The surface that this nanobody covered on a DUF2513 domain-containing protein from Nitrospira comprised a helical face of mixed hydrophobic and charged residues, the neighbouring strands, and the N-terminal tail. Nothing here was made or assayed: all structures and outcomes were computed.

Target sequence: MTMSIAIDRAHIQRVLTALRERGTRCPLESIEGLCSDLTTDQIFLAVDYLTRKGQVCLTLDTDRNYWVQA

Starting nanobody: QVQLVESGGALVQPGGSLRLSCAASGFTDNDYIVRWYRQAPGKEREWVAAIFLPKDKTTYEDSVKGRFTISRDDARNTVYLQMNSLKPEDTAVYYCAAMRVPLPSEVEEGPYYEHWGQGTQVTVSS

Computed backbone of the complex, before any changes:
């Protein structure tokens, strides 16, 4: 079931661009340093949206750390 | 197959409090992002809050921050949304959703499956 969800597309694109420029996976929390103009909440929403759309790969390692790669 | 059931929706007065529950059958490990969404009549569904398991990192939409708290029970099969200082603008059907986050070795199996509950009605009115 696919649902329409209101989101800020500029925040989505900002996060996606930063991850693409990195080119390698990074810890989820390090995105705050890449997108210092966004709040943690805005970043996590963007990553969640991008993961659901298949535009980024989100994984959880055995040490309980989240990783993101575009 | 994970199945989510929301409960706890009710009619409350402005300024009141309410706790919603999201119970999961088959939800036994800590590799999910669990989220609450809400949808008021005639509006798009909006994201409200999320908890990133297993370290329980929480995040909130600006209009609920400071009033709502997402948490989970010790058994790790129920996620709660505690709603305080409720306003008429919080009136909506509230949905929980869960998305499994894979290990790196599992990525190629198509790991991003999202499970949704059926919703619970919250009405804030005098």
């Amino acid at each position: 079931m696919t649902m329409s969800i209101a989101i800020d597309r500029a925040h989505i694109q900002r996060v996606l661009t930063a991850l693409r420029e990195r080119g390698t996976r990074c810890p989820l929390e390090s995105i705050e340093g890449l997108c210092s103009d966004l709040t943690t909440d805005q970043i996590f929403l963007a990553v969640d949206y991008l993961t659901r759309k298949g535009q980024v790969c989100l994984t959880l390692d055995t040490d309980r750390n989240y990783w993101v790669q575009a | 197959q994970v199945q989510l059931v929301e409960s706890g929706g009710a009619l409350v007065q402005p300024g009141g409090s309410l706790r919603l529950s999201c119970a999961a059958s088959g939800f036994t490990d800590n590799d999910y992002i669990v989220r609450w969404y809400r949808q008021a009549p005639g509006k798009e569904r909006e994201w409200v809050a999320a908890i990133f398991l297993p370290k329980d990192k929480t995040t909130y939409e600006d209009s609920v921050k400071g009033r709502f708290t997402i948490s989970r029970d010790d058994a790790r099969n129920t996620v709660y949304l505690q709603m305080n200082s409720l306003k008429p603008e919080d009136t909506a059907v509230y949905y929980c959703a869960a998305m499994r986050v894979p290990l790196p070795s599992e990525v190629e199996e198509g790991p991003y499956y999202e499970h949704w509950g059926q919703g619970t009605q919250v009405t804030v009115s005098s």

Residues were numbered sequentially along each chain, not by an antibody scheme. Of the three binding loops, CDR1 met target Asp48, CDR2 covered target Phe44 and Tyr66, and CDR3 followed the target strand from Cys57 to Leu60. Each variant was built from the incumbent, the best design so far, and replaced it only if it fared better.

The first variant changed phenylalanine 52 to tryptophan and glutamate 108 to proline. Binder Phe52, in CDR2, lay against target Leu28, Phe44 and Tyr66, while Glu108 in CDR3 had no lasting contact. The modelled interface improved, and both mutations were kept. Tryptophan added target Leu58, and proline stayed clear of the target. The larger ring probably filled this hydrophobic patch better, though proline may also have stiffened its loop.

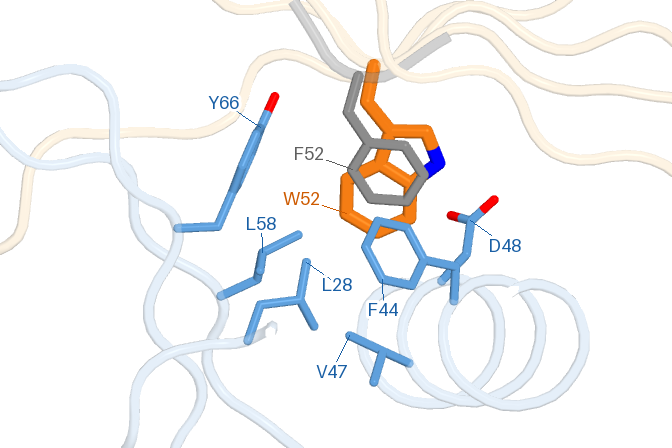
Phenylalanine 52 to tryptophan, with the old side chain gray, the new one orange, and target residues including Phe44, Leu58 and Tyr66 blue. Only one of the repeated predictions is pictured each time, with dashes for its possible hydrogen bonds; only those that persist from model to model count as bonds in the text.

Next came arginine 35 to tyrosine and valine 101 to tyrosine. Arg35 in CDR1 formed a salt bridge with target Asp48, and Val101 in CDR3 nestled among target Leu58, Thr59, Leu60 and Tyr66. The pair was expected to hurt badly. No reliable binding pose emerged; a lost charge pair, crowding by a ring, or both could have been responsible.

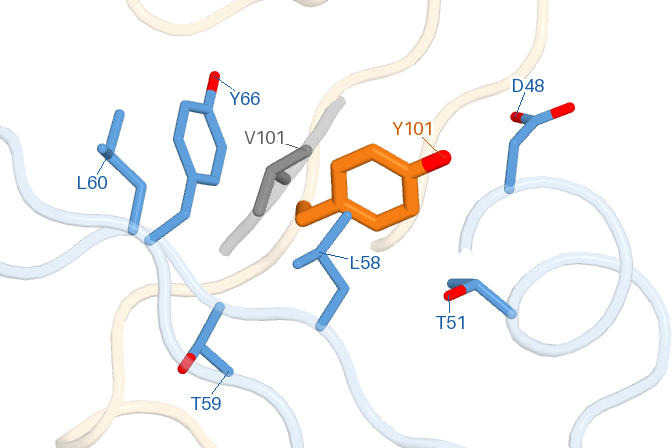
Valine 101 to tyrosine beside target Leu58, Leu60 and Tyr66.

In CDR2, tryptophan 52 to tyrosine accompanied proline 54 to isoleucine. The tryptophan covered the hydrophobic patch, and the proline touched target Arg64. The modelled interface held about level, so the incumbent stayed. Tyrosine gave up target Leu58 while isoleucine added target Leu60 and Tyr66, so a loss and a gain may have cancelled.

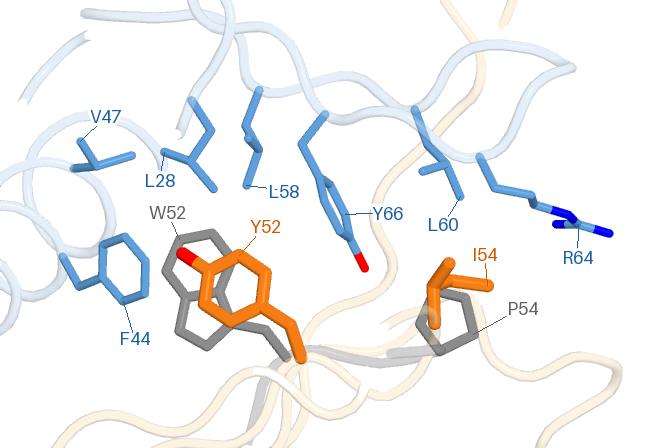
Tryptophan 52 to tyrosine and proline 54 to isoleucine, with target Phe44, Leu60 and Tyr66.

Lysine 55 to serine was paired with valine 101 to lysine. Lys55 in CDR2 hydrogen-bonded to target Asn65 and the backbone of target Arg64; the valine sat against the strand. The modelled interface deteriorated sharply. The binder could not be placed with confidence, perhaps because a charge had entered hydrophobic surroundings or serine was too short to keep those bonds.

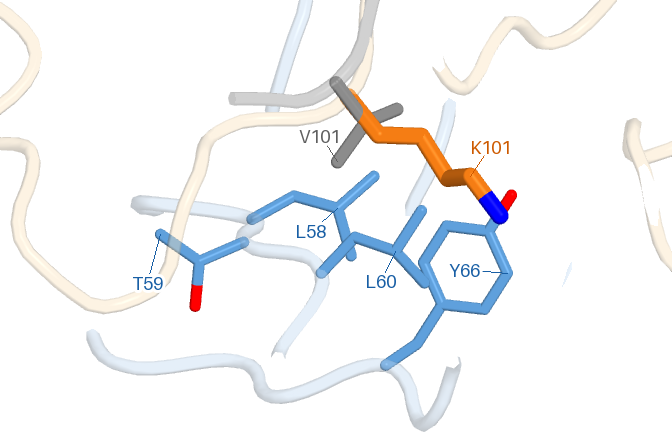
Valine 101 to lysine, overlaid on the incumbent's pose near target Leu58 and Leu60.

Another variant combined lysine 55 to proline, methionine 99 to arginine and valine 107 to proline. The lysine bonded to target Arg64 and Asn65, while the two CDR3 residues touched target Thr51 and Cys57, respectively. Together the mutations were expected to hurt. With the pose uncertain, contacts offered no explanation, though prolines can distort loops.

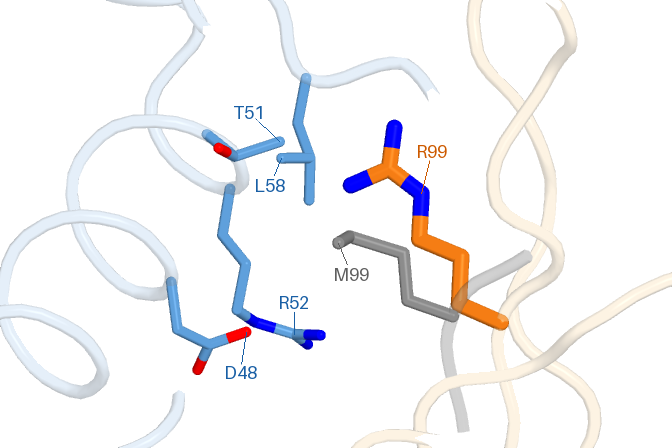
Methionine 99 to arginine near target Asp48, Thr51 and Arg52.

Threonine 59 to histidine altered a CDR2 residue resting on target Asp41 and Phe44. Predicted binding was essentially unchanged, and the mutation was not kept. Histidine retained both neighbours and hydrogen-bonded to the aspartate, but binder Lys57 left target Phe44, possibly offsetting the gain.

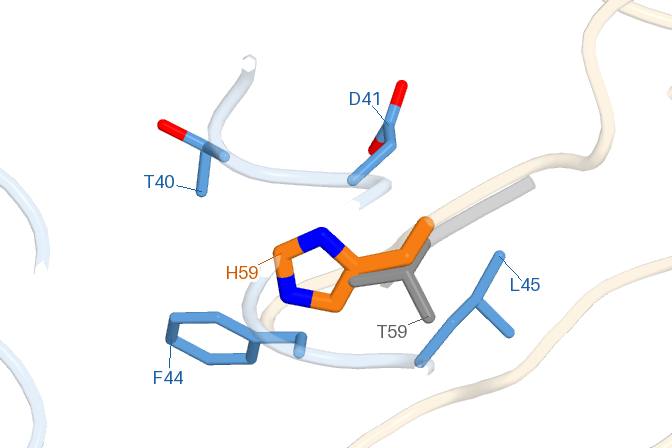
Binder threonine 59 to histidine beside target Asp41 and Phe44.

At the end of CDR3, glutamate 114 to tyrosine replaced a salt-bridge partner of target Arg52. The modelled interface deteriorated. Tyrosine still touched the arginine, but the binder shifted and its Tyr112 lost packing against target Leu58, suggesting that the charge pair had helped position the loop.

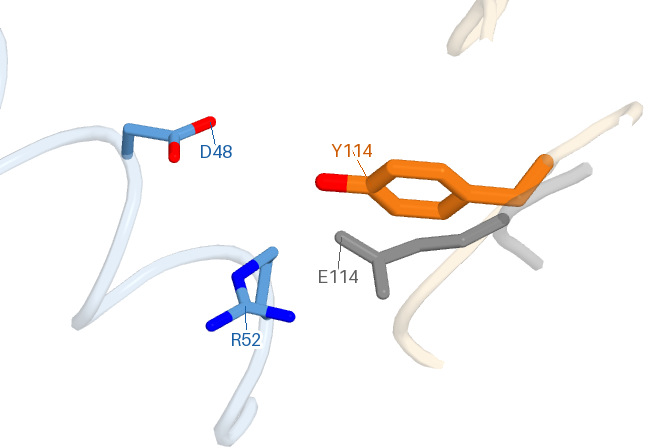
Glutamate 114 to tyrosine with target Asp48 and Arg52.

Proline 54 to glycine was tried alone, at the CDR2 contact with target Arg64. This was expected to hurt greatly. No dependable pose was found, plausibly because glycine both removed a packing surface and loosened the loop.

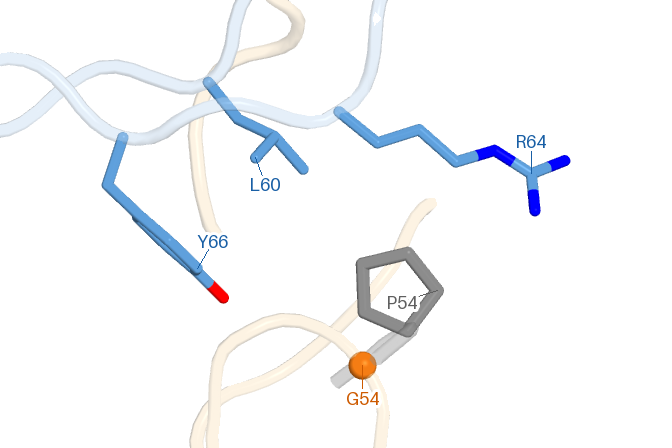
Proline 54 to glycine, overlaid on the incumbent's pose near target Leu60, Arg64 and Tyr66.

Within CDR3, valine 101 to methionine came with leucine 103 to arginine. The valine lay against the target strand and Tyr66, whereas the leucine only grazed target residues Thr59 to Thr62. A large deterioration of the modelled interface followed. The pose was unresolved; methionine may have been too long for the valine's niche, but arginine's effect could not be separated.

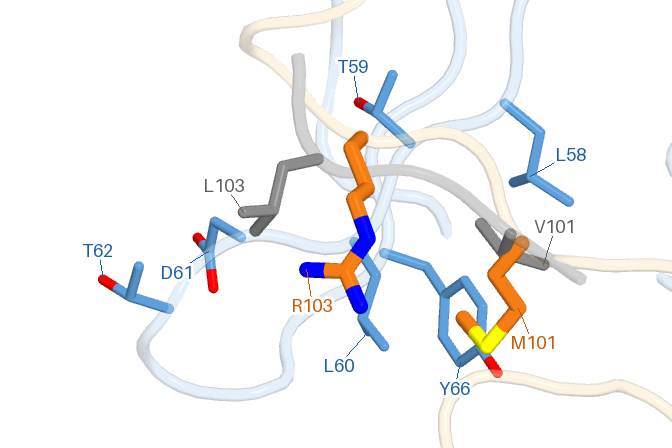
Valine 101 to methionine and leucine 103 to arginine, overlaid on the incumbent's pose along target Leu58 to Thr62.

Proline 54 to tyrosine, threonine 59 to arginine and valine 101 to methionine were then combined. On the target, the proline touched Arg64, the threonine Asp41 and Phe44, and the valine the strand. The set was expected to hurt severely. It gave no trustworthy pose, and any of the three larger side chains could have caused crowding.

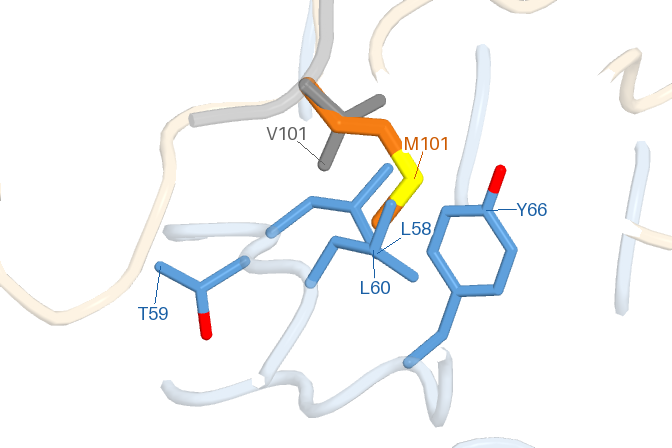
Valine 101 to methionine, overlaid on the incumbent's pose near target Leu58, Leu60 and Tyr66.

In CDR1, aspartate 31 to asparagine changed a residue lying against target Leu60. The modelled interface improved, making this the incumbent. Asparagine kept the contact, and binder Pro54 now reached the same leucine. A neutral amide was probably easier to accommodate beside a hydrophobic side chain than a charge, which is costly to remove from water.

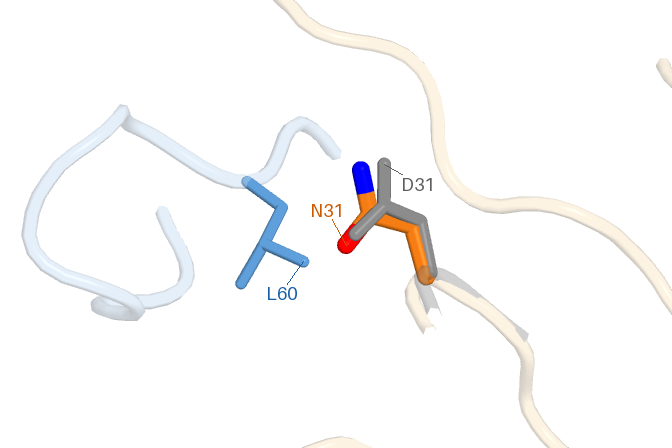
Aspartate 31 to asparagine beside target Leu60.

Proline 102 to arginine involved a CDR3 residue whose backbone hydrogen-bonded to that of target Leu60. The mutation was expected to hurt. That bond survived, although binder Lys55 lost its bond to the backbone of target Arg64. Proline's rigidity may have helped hold the loop in shape.

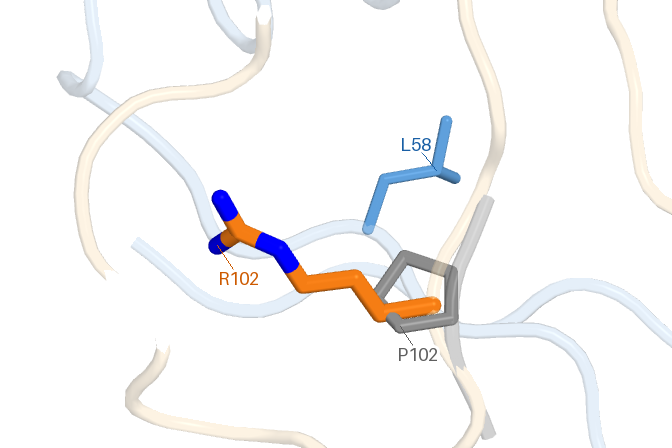
Proline 102 to arginine with target Leu58.

The next variant carried proline 54 to valine, threonine 59 to valine and leucine 103 to proline. On the target, the proline met Leu60 and Arg64, the threonine Asp41 and Phe44, and the leucine Asp61. The combination was expected to help, and all three were carried forward. Binder Val54 added target Tyr66, binder Val59 moved to target Leu45, and binder Pro103 merely brushed the strand. Binder Lys57 also gained a salt bridge to target Asp41. Better hydrophobic fit was a plausible cause, but no mutation could be credited alone.

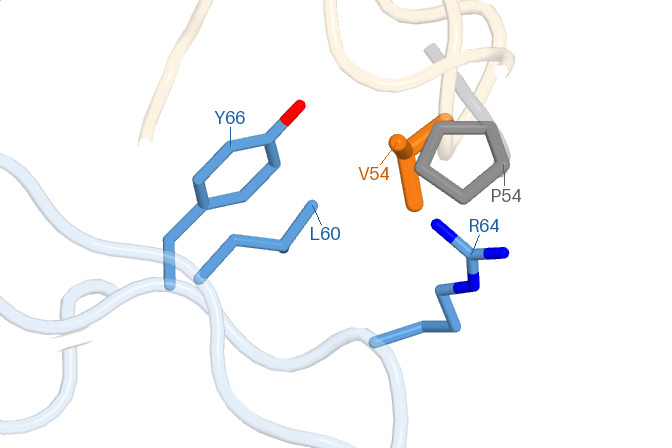
Proline 54 to valine among target Leu60, Arg64 and Tyr66.

Isoleucine 33 to methionine was joined by valine 54 to tyrosine and tyrosine 112 to asparagine. Ile33 in CDR1 skimmed target Asp48 and Leu58, and the valine touched target Leu60, Arg64 and Tyr66. Tyr112 in CDR3 leaned on target Thr51 and Leu58, hydrogen-bonding to the latter's backbone. The modelled interface deteriorated markedly. Methionine made only light contact, the new tyrosine missed target Tyr66, and asparagine kept only target Thr51, probably being too short to secure the strand.

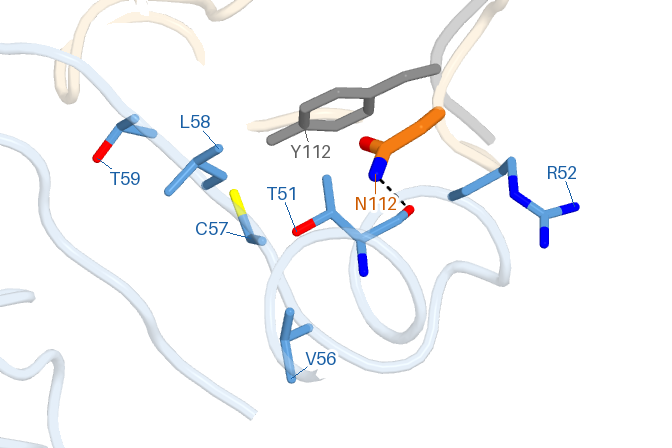
Tyrosine 112 to asparagine near target Thr51 and Leu58.

Tyrosine 113 to histidine changed a CDR3 residue with no persistent target contact. It was expected neither to help nor to hurt, and the incumbent remained. Histidine likewise stayed out of the interface, which probably explained the indifference.

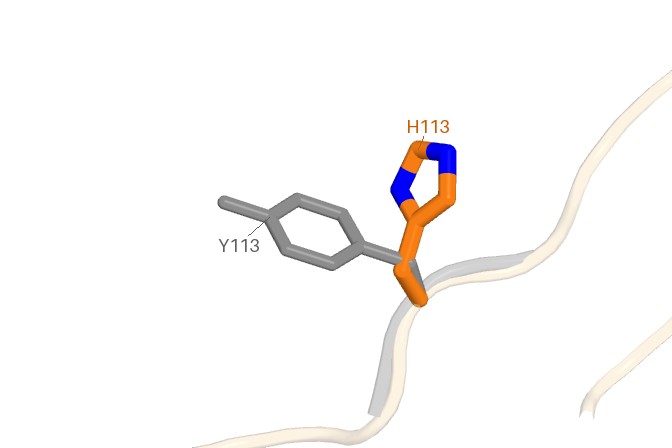
Tyrosine 113 to histidine, with no target residue near enough to show.

Isoleucine 33 to lysine and valine 101 to tryptophan replaced, respectively, a light contact with target Asp48 and Leu58 and a close one with the strand. The modelled interface became far worse. No convincing pose remained, consistent with a partly buried charge, an oversized ring, or both.

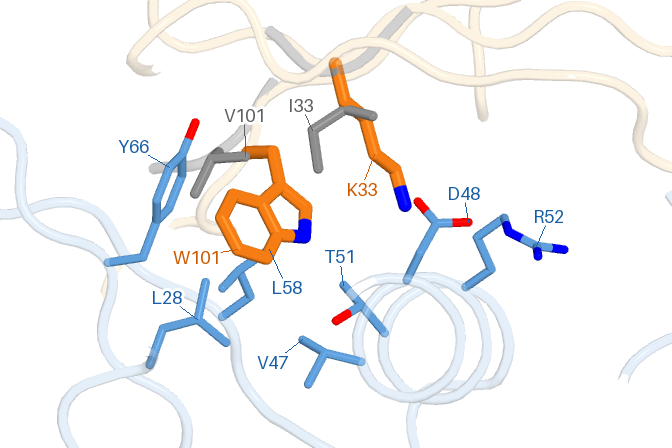
Isoleucine 33 to lysine and valine 101 to tryptophan, overlaid on the incumbent's pose near target Asp48, Leu58 and Tyr66.

Isoleucine 33 to leucine was tried with tryptophan 52 to methionine and lysine 57 to arginine. The isoleucine grazed target Asp48 and Leu58, the tryptophan by now spanned target Leu28, Phe44, Val47, Asp48, Leu58 and Tyr66, and the lysine met target Asp41 and Phe44. These mutations were expected to hurt substantially. Leucine reached target Phe44 and arginine kept the salt bridge, but methionine lost target Val47, Asp48 and Leu58, suggesting that a flexible chain could not replace the broad ring.

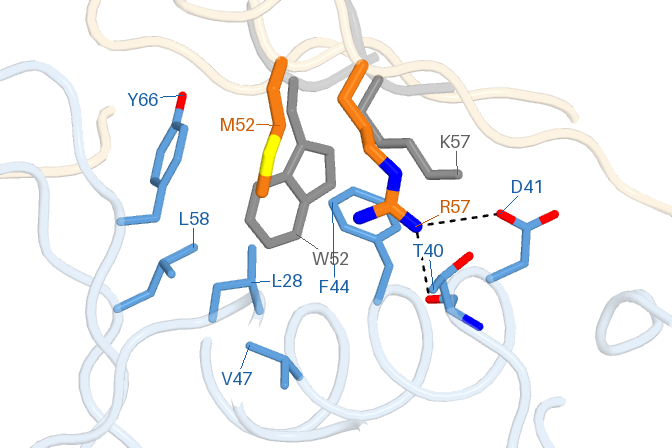
Tryptophan 52 to methionine and lysine 57 to arginine, with target Asp41, Phe44 and Tyr66.

Tryptophan 52 to phenylalanine and valine 59 to threonine restored two starting residues, where the incumbent touched the hydrophobic patch and target Leu45. The modelled interface deteriorated steeply. Threonine hydrogen-bonded to target Asp41, but phenylalanine reached only target Phe44 and Tyr66. Reduced coverage of the patch was a likely cause, though the two mutations were not separated.

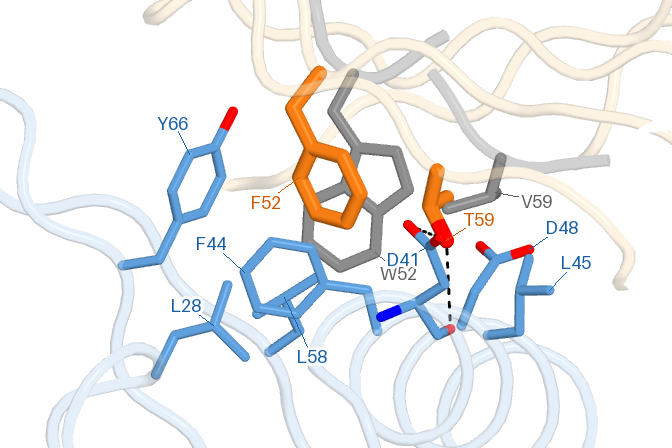
Tryptophan 52 to phenylalanine and valine 59 to threonine, with target Asp41, Phe44, Leu45 and Tyr66.

The best design therefore carried Asn31, Trp52, Val54, Val59, Pro103 and Pro108. Its interface was confidently modelled, and its predicted binding was far better than that of the start.

Final nanobody: QVQLVESGGALVQPGGSLRLSCAASGFTDNNYIVRWYRQAPGKEREWVAAIWLVKDKTVYEDSVKGRFTISRDDARNTVYLQMNSLKPEDTAVYYCAAMRVPPPSEVPEGPYYEHWGQGTQVTVSS

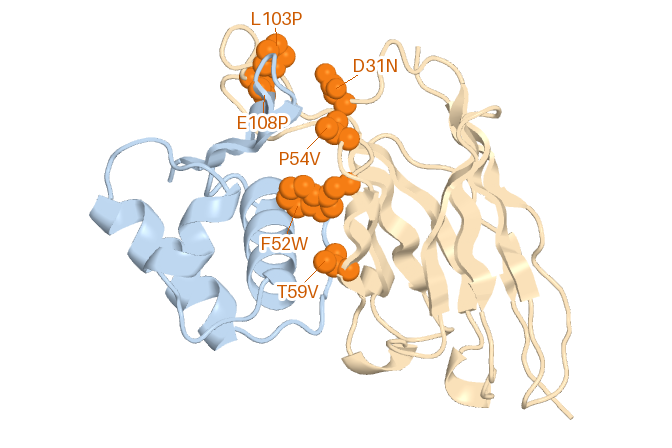
The final complex, with the target pale blue, the binder pale orange and the mutated side chains as orange spheres.

The predictions favored a broad aromatic side chain at binder position 52, with tryptophan covering the target patch around Phe44, Leu58 and Tyr66. Around it they favored compact hydrophobic residues at binder positions 54 and 59 and a neutral amide at 31. Along the target strand, the preferred binder kept Val101 for packing, Pro102 for its backbone bond and probably its rigidity, and Tyr112 for both packing and hydrogen bonding. On the helix, binder Arg35 and Lys57 complemented target Asp48 and Asp41.

The single mutations to avoid, by these predictions, were glycine at binder position 54, arginine at 102 and tyrosine at 114. Every variant with a larger residue at 101 or tyrosine at 54 also fared far worse, although always alongside other mutations, so the models favored keeping both positions compact and hydrophobic.